Q: What surface does this nanobody cover on TssJ, a type VI secretion system lipoprotein from Variovorax?

Target: MTTVAVSLTAGPDANPDARGRASPLTVRVYALKSPGPFEGADFFSLFEKDQATLGAELVQREEVLLRPGESKKLDFNLPPDAKAIGVMAAFRDLDRARWREVRPVTTGKAQSLDVLLGARQMRIDAK

Starting nanobody: DVQLVESGGGLVQPGGSLRLSCAASESIAGVYLMAWYRQGPGEQRELVAVITRGRKTYYADSVKGRFTISRDNAKNMVYLLMSNLRPEDTAVYYCNRDFETPWGQGTQVTVSS

Folding the sequences together gives this model.
């Protein structure tokens, strides 16, 4: 059993629209047996058909909508074959966005991840 | 509100071609994403193609190599050129911008032998 606490925070400038206004951002967090299919998929394969795209690698899926400046927490209680957490965010400016990140998970250890979502990028800090 | 009006659908034989048009009531030059979706009978709406502001394109696997999305920012038009059409391409096709609602009426494409 592996416990992972994921804190998601959208900055005040998150996900600007074409007029430069920060906007709500859809964020998905995946618990995965391995990161390969997640890392290899294009954005729209994941966004539109993530269960089919991830297939047997998908252990658990959570989706939240974050308004600019908002934080939410997700708690995962995972089987031992879950080896990674993958995070994607549906940034409007996909040409420039860094919309995907993955971090390994140590089986049997309690872990925390802080996901920071800015204008066009995310960053995951492990505790 | 921006209005998007789809046109160019019709009845076509398998192997045929159609070009769908999407006319926007406001400038699309700054719009990050323009897309075509389709919905077949009894099906959920599915993504067909996307073109970004930088003109990078994405296609559903079912249409790769057969469909081409393009945008003409000067005319406020988005196009979907459909080639080598198959019966499973039969659907109402919808244009969309930046993941936003509402949806328009769409344009019917019917591929029938």
């Amino acid at each position: 059993m592996t416990t992972v606490a994921v804190s998601l925070t959208a900055g005040p400038d998150a996900n600007p629209d074409a007029r430069g206004r920060a906007s709500p951002l859809t964020v998905r967090v995946y618990a995965l047996k391995s990161p390969g299919p997640f890392e290899g998929a294009d954005f729209f394969s994941l966004f539109e058909k993530d269960q089919a795209t991830l297939g047997a690698e998908l252990v658990q899926r959570e989706e939240v909508l974050l308004r600019p400046g908002e934080s939410k927490k997700l708690d995962f209680n995972l089987p031992p074959d879950a080896k990674a957490i993958g995070v994607m965010a549906a940034f409007r400016d996909l040409d420039r966005a860094r919309w995907r990140e993955v971090r390994p998970v140590t089986t049997g250890k309690a872990q925390s991840l802080d996901v920071l979502l800015g204008a066009r990028q995310m960053r995951i800090d492990a505790k | 509100d921006v209005q998007l009006v789809e046109s160019g659908g019709g009845l076509v034989q398998p192997g045929g071609s159609l070009r769908l048009s999407c006319a926007a009531s406001e400038s699309i030059a700054g719009v990050y994403l323009m897309a075509w979706y389709r919905q077949g009978p009894g099906e959920q709406r599915e993504l067909v193609a996307v073109i970004t502001r930088g003109r990078k394109t994405y296609y559903a696997d079912s249409v790769k190599g057969r469909f081409t999305i393009s945008r003409d920012n000067a005319k406020n038009m988005v196009y979907l050129l459909m080639s080598n059409l198959r019966p499973e391409d039969t659907a109402v096709y919808y244009c969309n911008r930046d993941f936003e609602t509402p949806w328009g009426q769409g344009t019917q494409v019917t591929v029938s032998s």

A: It covers a helical patch around the target's Phe44 and Phe47, and loops carrying Asp17, Ala18 and Arg92 through Asp95. Numbering is sequential along each chain, not antibody-specific. All structures and outcomes here are computed predictions, plausible but unverified by measurement.

Q: The binder's Leu33 touches target Leu94, and its Glu100 forms a salt bridge with Arg92. Would Leu33→Asn + Glu100→Tyr make the complex more or less stable?

A: About equally stable, as predicted, so neither is kept. Asn33 hydrogen-bonds to Arg92's backbone and Tyr100 rests against that arginine, perhaps offsetting the lost contacts.

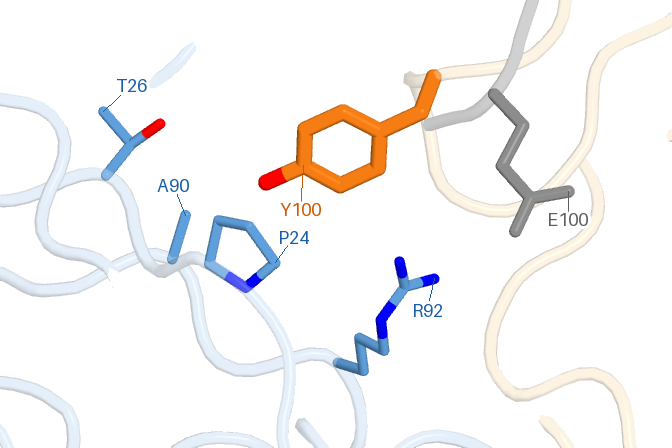
Glu100→Tyr near target Thr26, Ala90 and Arg92, with the old side chain gray, the new orange and target residues blue. Dashes in these pictures mark polar contacts in a single prediction; some don't hold up in repeat predictions, and the text doesn't count them.

Q: Binder Asp98 also pairs with target Arg92. Is Leu33→Phe + Asp98→Arg a stronger or weaker candidate?

A: Far weaker, it seems, with no reliable placement on the target. Arg98 would bring positive charge toward Arg92, and Phe33 may be too bulky.

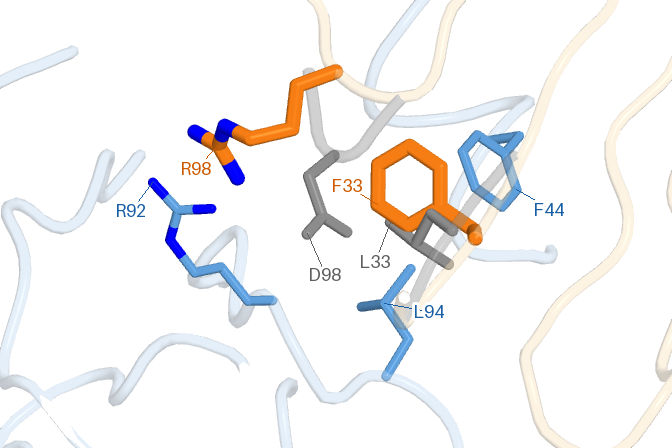
Leu33→Phe + Asp98→Arg near target Phe44, Arg92 and Leu94.

Q: Tyr32, in CDR1, touches target Asp17, Ala18, Arg92 and Asp93 and hydrogen-bonds to Arg120. Phe99, in CDR3, meets Phe44 and Phe47. Is Tyr32→Leu + Phe99→Ile bad news?

A: Yes, predicted binding suffers badly, and the docking becomes uncertain. Leucine may suit the charged surroundings poorly, though either change could be responsible.

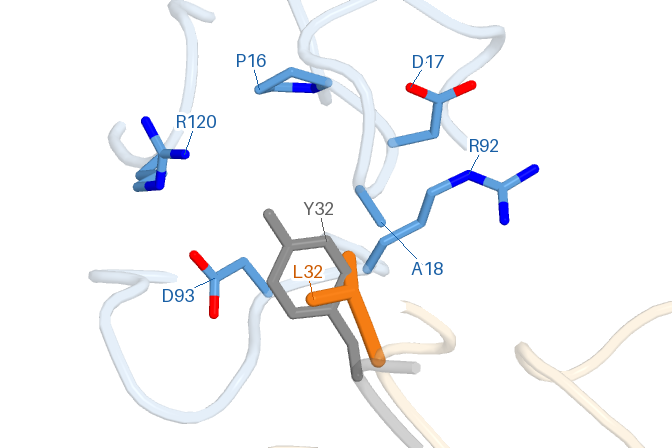
Tyr32→Leu near target Asp17, Arg92, Asp93 and Arg120.

Q: I only want improvements. Does Phe99→Glu + Glu100→Gln qualify, replacing that aromatic contact and the neighboring salt bridge?

A: It doesn't; predicted binding goes down, with no dependable arrangement. A carboxylate probably fits poorly against the target's phenylalanines.

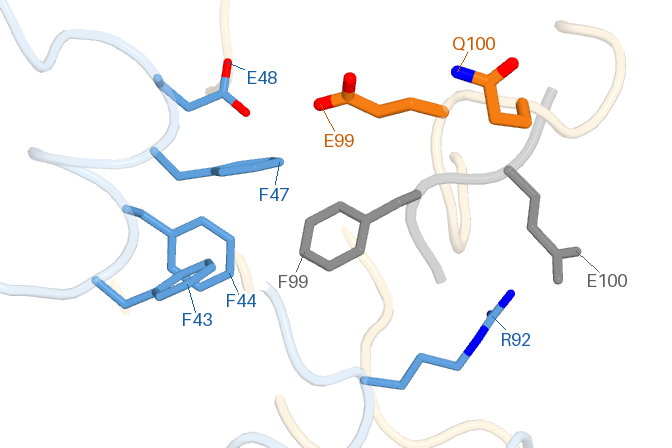
Phe99→Glu + Glu100→Gln, overlaid on the earlier pose near target Phe44, Phe47 and Arg92.

Q: Gly54, in CDR2, hydrogen-bonds through its backbone to target Asp95. Is binding lower or higher after Tyr32→Ile + Gly54→Asn + Phe99→Tyr?

A: Much lower in the model, which cannot place the binder convincingly. Separate contact regions change together, leaving the cause open.

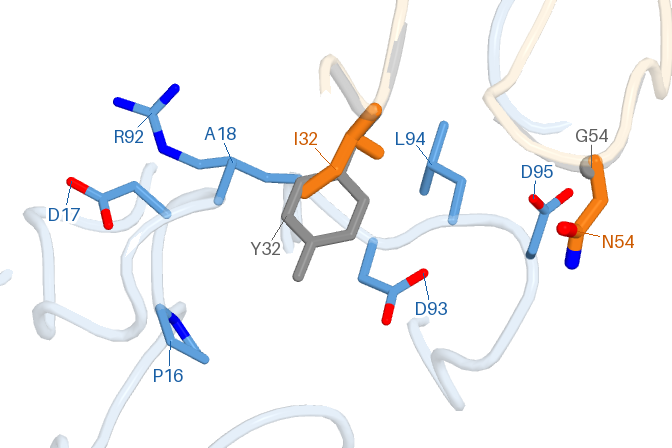
Tyr32→Ile + Gly54→Asn, overlaid on the earlier pose near target Asp17, Arg92 and Asp95.

Q: The binder's Lys56 only grazes Asp95, while Tyr58, like Phe99, lies against Phe44. Should Lys56→Arg + Tyr58→Phe + Phe99→Leu go into affinity maturation?

A: Yes; it seems to boost binding, and becomes the working design. Arg56 forms a salt bridge with target Asp95 and a hydrogen bond to Leu94's backbone. Phe58 touches Asp42 and Phe44, and Leu99 keeps Phe44 and Phe47. The new charge pair plausibly helps, but no change is isolated.

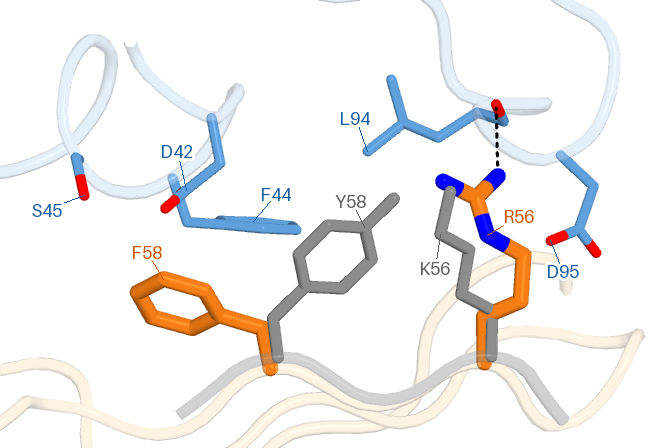
Lys56→Arg + Tyr58→Phe near target Asp42, Phe44, Leu94 and Asp95.

Q: Leu33 still meets target Leu94, and Asp98 pairs with Arg92. What does Leu33→Phe + Asp98→Ile do to stability?

A: The predicted complex is far less stable and its geometry unresolved. Isoleucine cannot form the salt bridge, though Phe33 remains a suspect too.

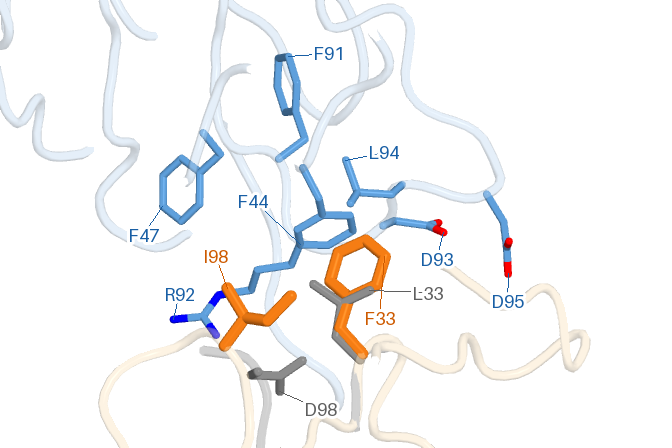
Leu33→Phe + Asp98→Ile, overlaid on the earlier pose near target Phe44, Arg92 and Leu94.

Q: Is Glu100→Tyr alone, giving up its salt bridge to Arg92, a stronger or weaker candidate?

A: Neither; it seems equivalent and is set aside. Tyr100 lies against Arg92 and hydrogen-bonds to the target backbone at Thr26 and Ala90. Binder Tyr37 gains contact with Glu48, and Leu99 with Phe43 and Ala90. These gains may just repay the lost charge pair.

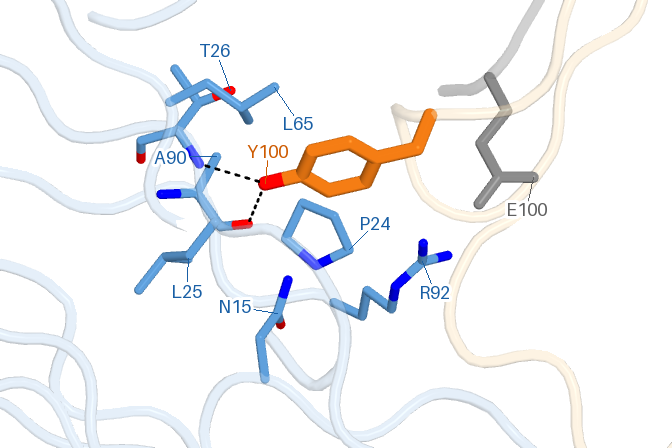
Glu100→Tyr near target Thr26, Ala90 and Arg92.

Q: Is Leu33→Asn alone, replacing the leucine against target Leu94, bad news?

A: No, good news: predicted binding rises, and Asn33 joins the working design. Its amide hydrogen-bonds to Arg92's backbone, which suggests this spot prefers a small polar group to a hydrophobic one.

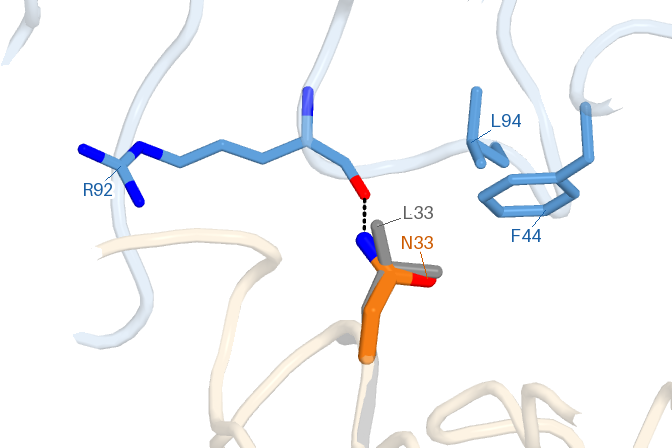
Leu33→Asn near target Phe44, Arg92 and Leu94.

Q: Tyr32 now touches target Asp17, Arg92 and Asp93 and bonds to Arg120, while binder Thr52 hydrogen-bonds to Asp95. Does Tyr32→Trp + Thr52→Ile qualify as an improvement?

A: It doesn't; predicted binding falls steeply, and no trustworthy pose emerges. Isoleucine lacks threonine's hydroxyl, and tryptophan may crowd the target's loops.

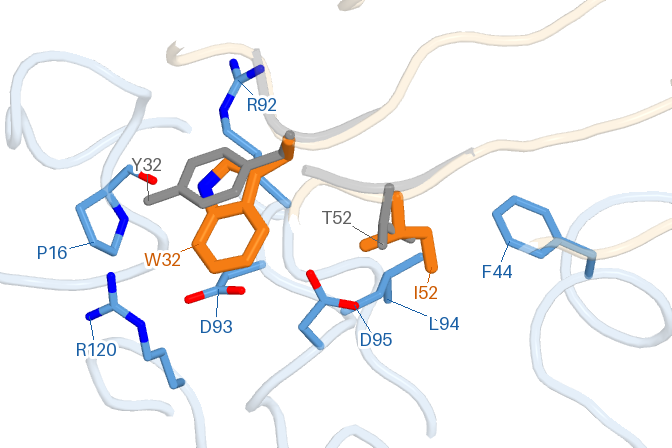
Tyr32→Trp + Thr52→Ile, overlaid on the earlier pose near target Arg92, Asp93 and Asp95.

Q: Binder Val31 brushes Ala18, and Phe58 rests on Phe44. Is binding lower or higher after Val31→Ile + Tyr32→Asp + Phe58→Tyr?

A: Lower, by prediction. Ile31 makes no lasting contact, Tyr58 keeps Phe44, and Asp32 retains only Arg92. An acid near target Asp17 and Asp93 may be unwelcome.

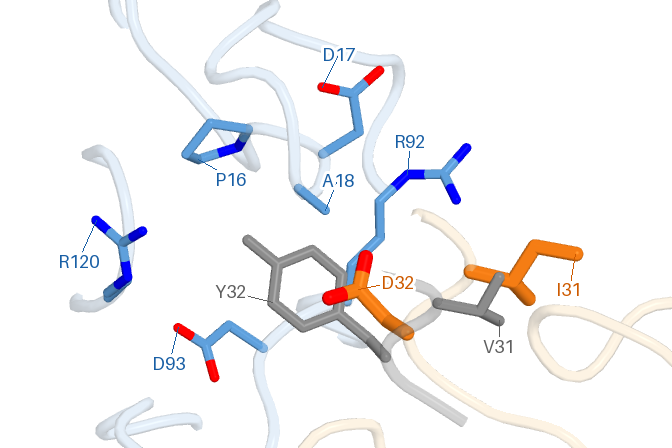
Val31→Ile + Tyr32→Asp near target Asp17, Ala18, Arg92 and Asp93.

Q: Leu99 sits against target Phe44, and Tyr32 against the charged loops. Should Tyr32→Trp + Leu99→Phe go forward?

A: No; it seems to undermine binding severely. Yet Phe99 keeps Phe44, and Trp32 keeps Asp17, Arg92 and Asp93, trading the Arg120 hydrogen bond for one to Pro16's backbone. The contacts don't explain so large a drop.

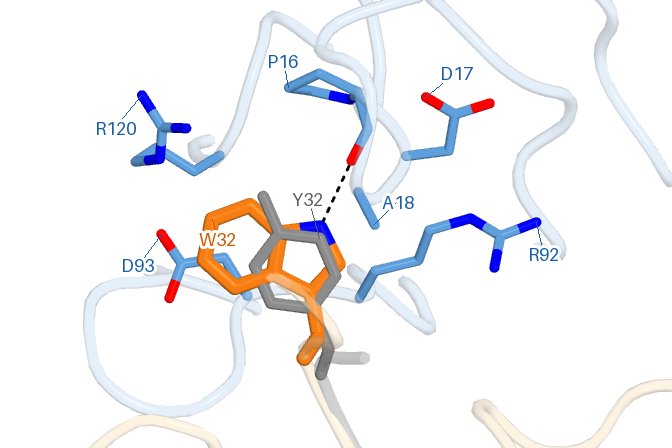
Tyr32→Trp near target Pro16, Asp17, Arg92 and Arg120.

Q: Glu100 still pairs with Arg92, and binder Thr101 has no persistent target contact. Would Glu100→Tyr + Thr101→Gly make the complex more or less stable?

A: More stable in the model, and both are carried forward. Tyr100 bonds to the target backbone at Thr26 and Ala90 and leans on Thr26 and Arg92. Asp98 adds a backbone hydrogen bond with Arg92, and Leu99 reaches Phe43. Gly101 makes no steady contact but may let CDR3 settle. Tyrosine alone was neutral, although that variant also lacked Asn33.

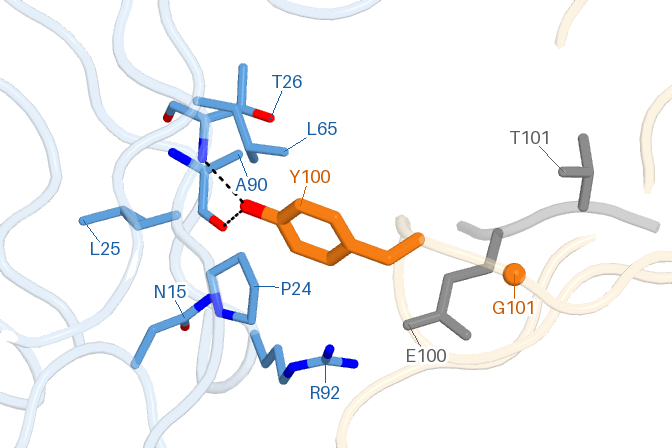
Glu100→Tyr + Thr101→Gly near target Thr26, Ala90 and Arg92.

Q: Binder Gly30 skims Ala18, while Asp98 holds Arg92 by charge, packing and a backbone bond. Is Gly30→Ala + Asp98→Thr a stronger or weaker candidate?

A: Far weaker, it seems. Ala30 still skims Ala18, but Thr98 loses Arg92 and only brushes Phe44. Binder Arg97 now sits near Arg92's like charge, Leu99 loses Phe44 and Leu94, and Tyr37 loses Glu48. Asp98 probably anchors the loop.

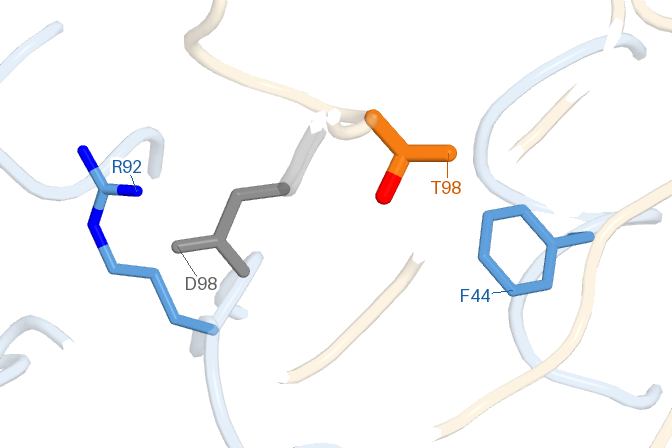
Asp98→Thr near target Phe44 and Arg92.

Q: Tyr32 retains its loop contacts and Arg120 bond, and binder Arg53 grazes Asp95. Is Tyr32→His + Arg53→Lys bad news?

A: No, predicted binding rises, and this becomes the working design. His32 keeps target Asp17, Arg92 and Asp93 without the Arg120 bond, Lys53 still grazes Asp95, and Tyr100 packs against Ala90. A compact polar ring may fit better, though lysine could share the credit.

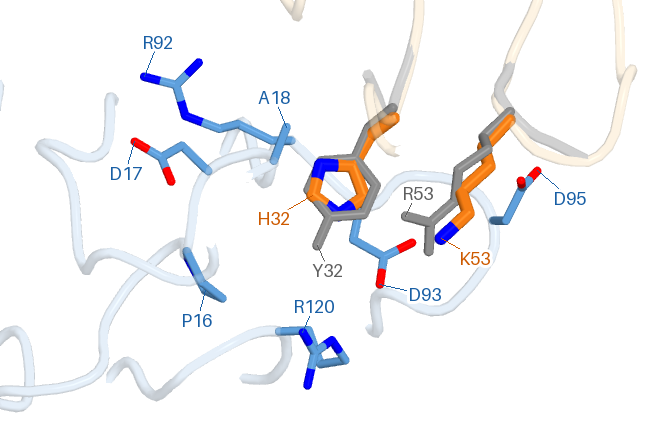
Tyr32→His + Arg53→Lys near target Asp17, Arg92, Asp93 and Asp95.

Q: Gly54's backbone bonds to target Asp95, and Phe58 touches Asp42 and Phe44. Does Gly54→Arg + Phe58→Leu qualify as an improvement?

A: It doesn't; predicted binding is flat, so neither is kept. Arg54 preserves the backbone bond and lies against target Asp95 and Arg96, the latter a like charge. Leu58 only grazes Phe44. Binder Asn33 gains Leu94 while Leu47 loses Glu48, so gains and losses may cancel.

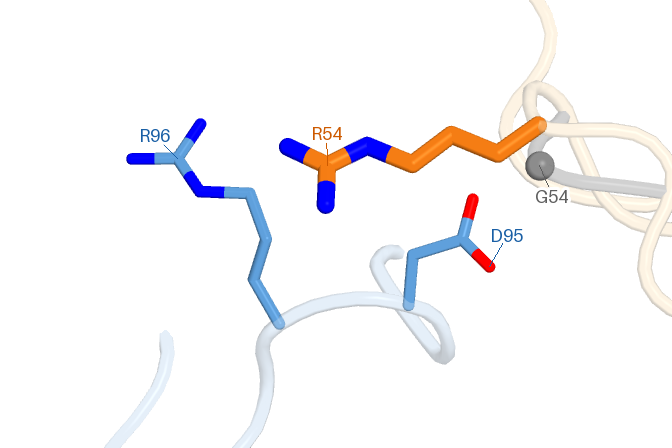
Gly54→Arg near target Asp95 and Arg96.

Q: Which design is best overall?

A: The one carrying Tyr32→His + Leu33→Asn + Arg53→Lys + Lys56→Arg + Tyr58→Phe + Phe99→Leu + Glu100→Tyr + Thr101→Gly. It is predicted to bind far better than the start, with a confidently modelled interface.

Final nanobody: DVQLVESGGGLVQPGGSLRLSCAASESIAGVHNMAWYRQGPGEQRELVAVITKGRRTFYADSVKGRFTISRDNAKNMVYLLMSNLRPEDTAVYYCNRDLYGPWGQGTQVTVSS

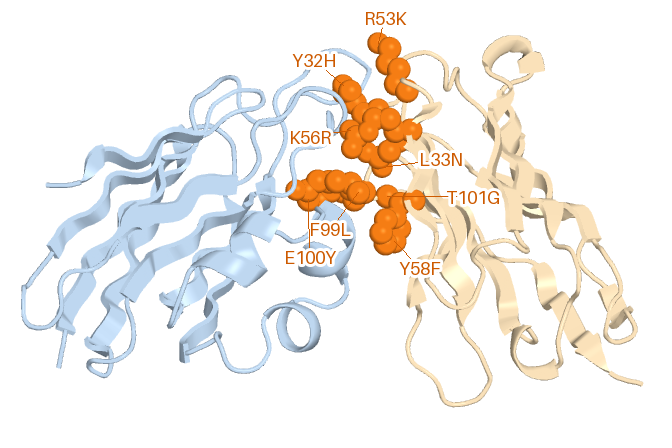
The final complex, with the target pale blue, the binder pale orange and side chains differing from the start as orange spheres.

Q: What does this target want from a binder?

A: The predictions favor surrounding target Arg92 with an acid at binder position 98, a small amide at 33 for its backbone, and a compact polar ring at 32. Tyr100, accompanied by Gly101, adds packing and bonds to the target backbone at Thr26 and Ala90.

Around target Phe44, they favor hydrophobic side chains: the binder's Leu47, Val50, Phe58 and Leu99. Target Asp95 suits hydrogen bonds from Thr52 and the backbone at 54, plus Arg56's positive charge. At the edges, binder Tyr37 bonds to Glu48 and Glu26 pairs with Arg19.

They argue against replacing Asp98 or Thr52, and against phenylalanine at 33, an acid at 99, or aliphatic, acidic or oversized side chains at 32. Each of those warnings comes from combined changes, so individual blame remains an inference.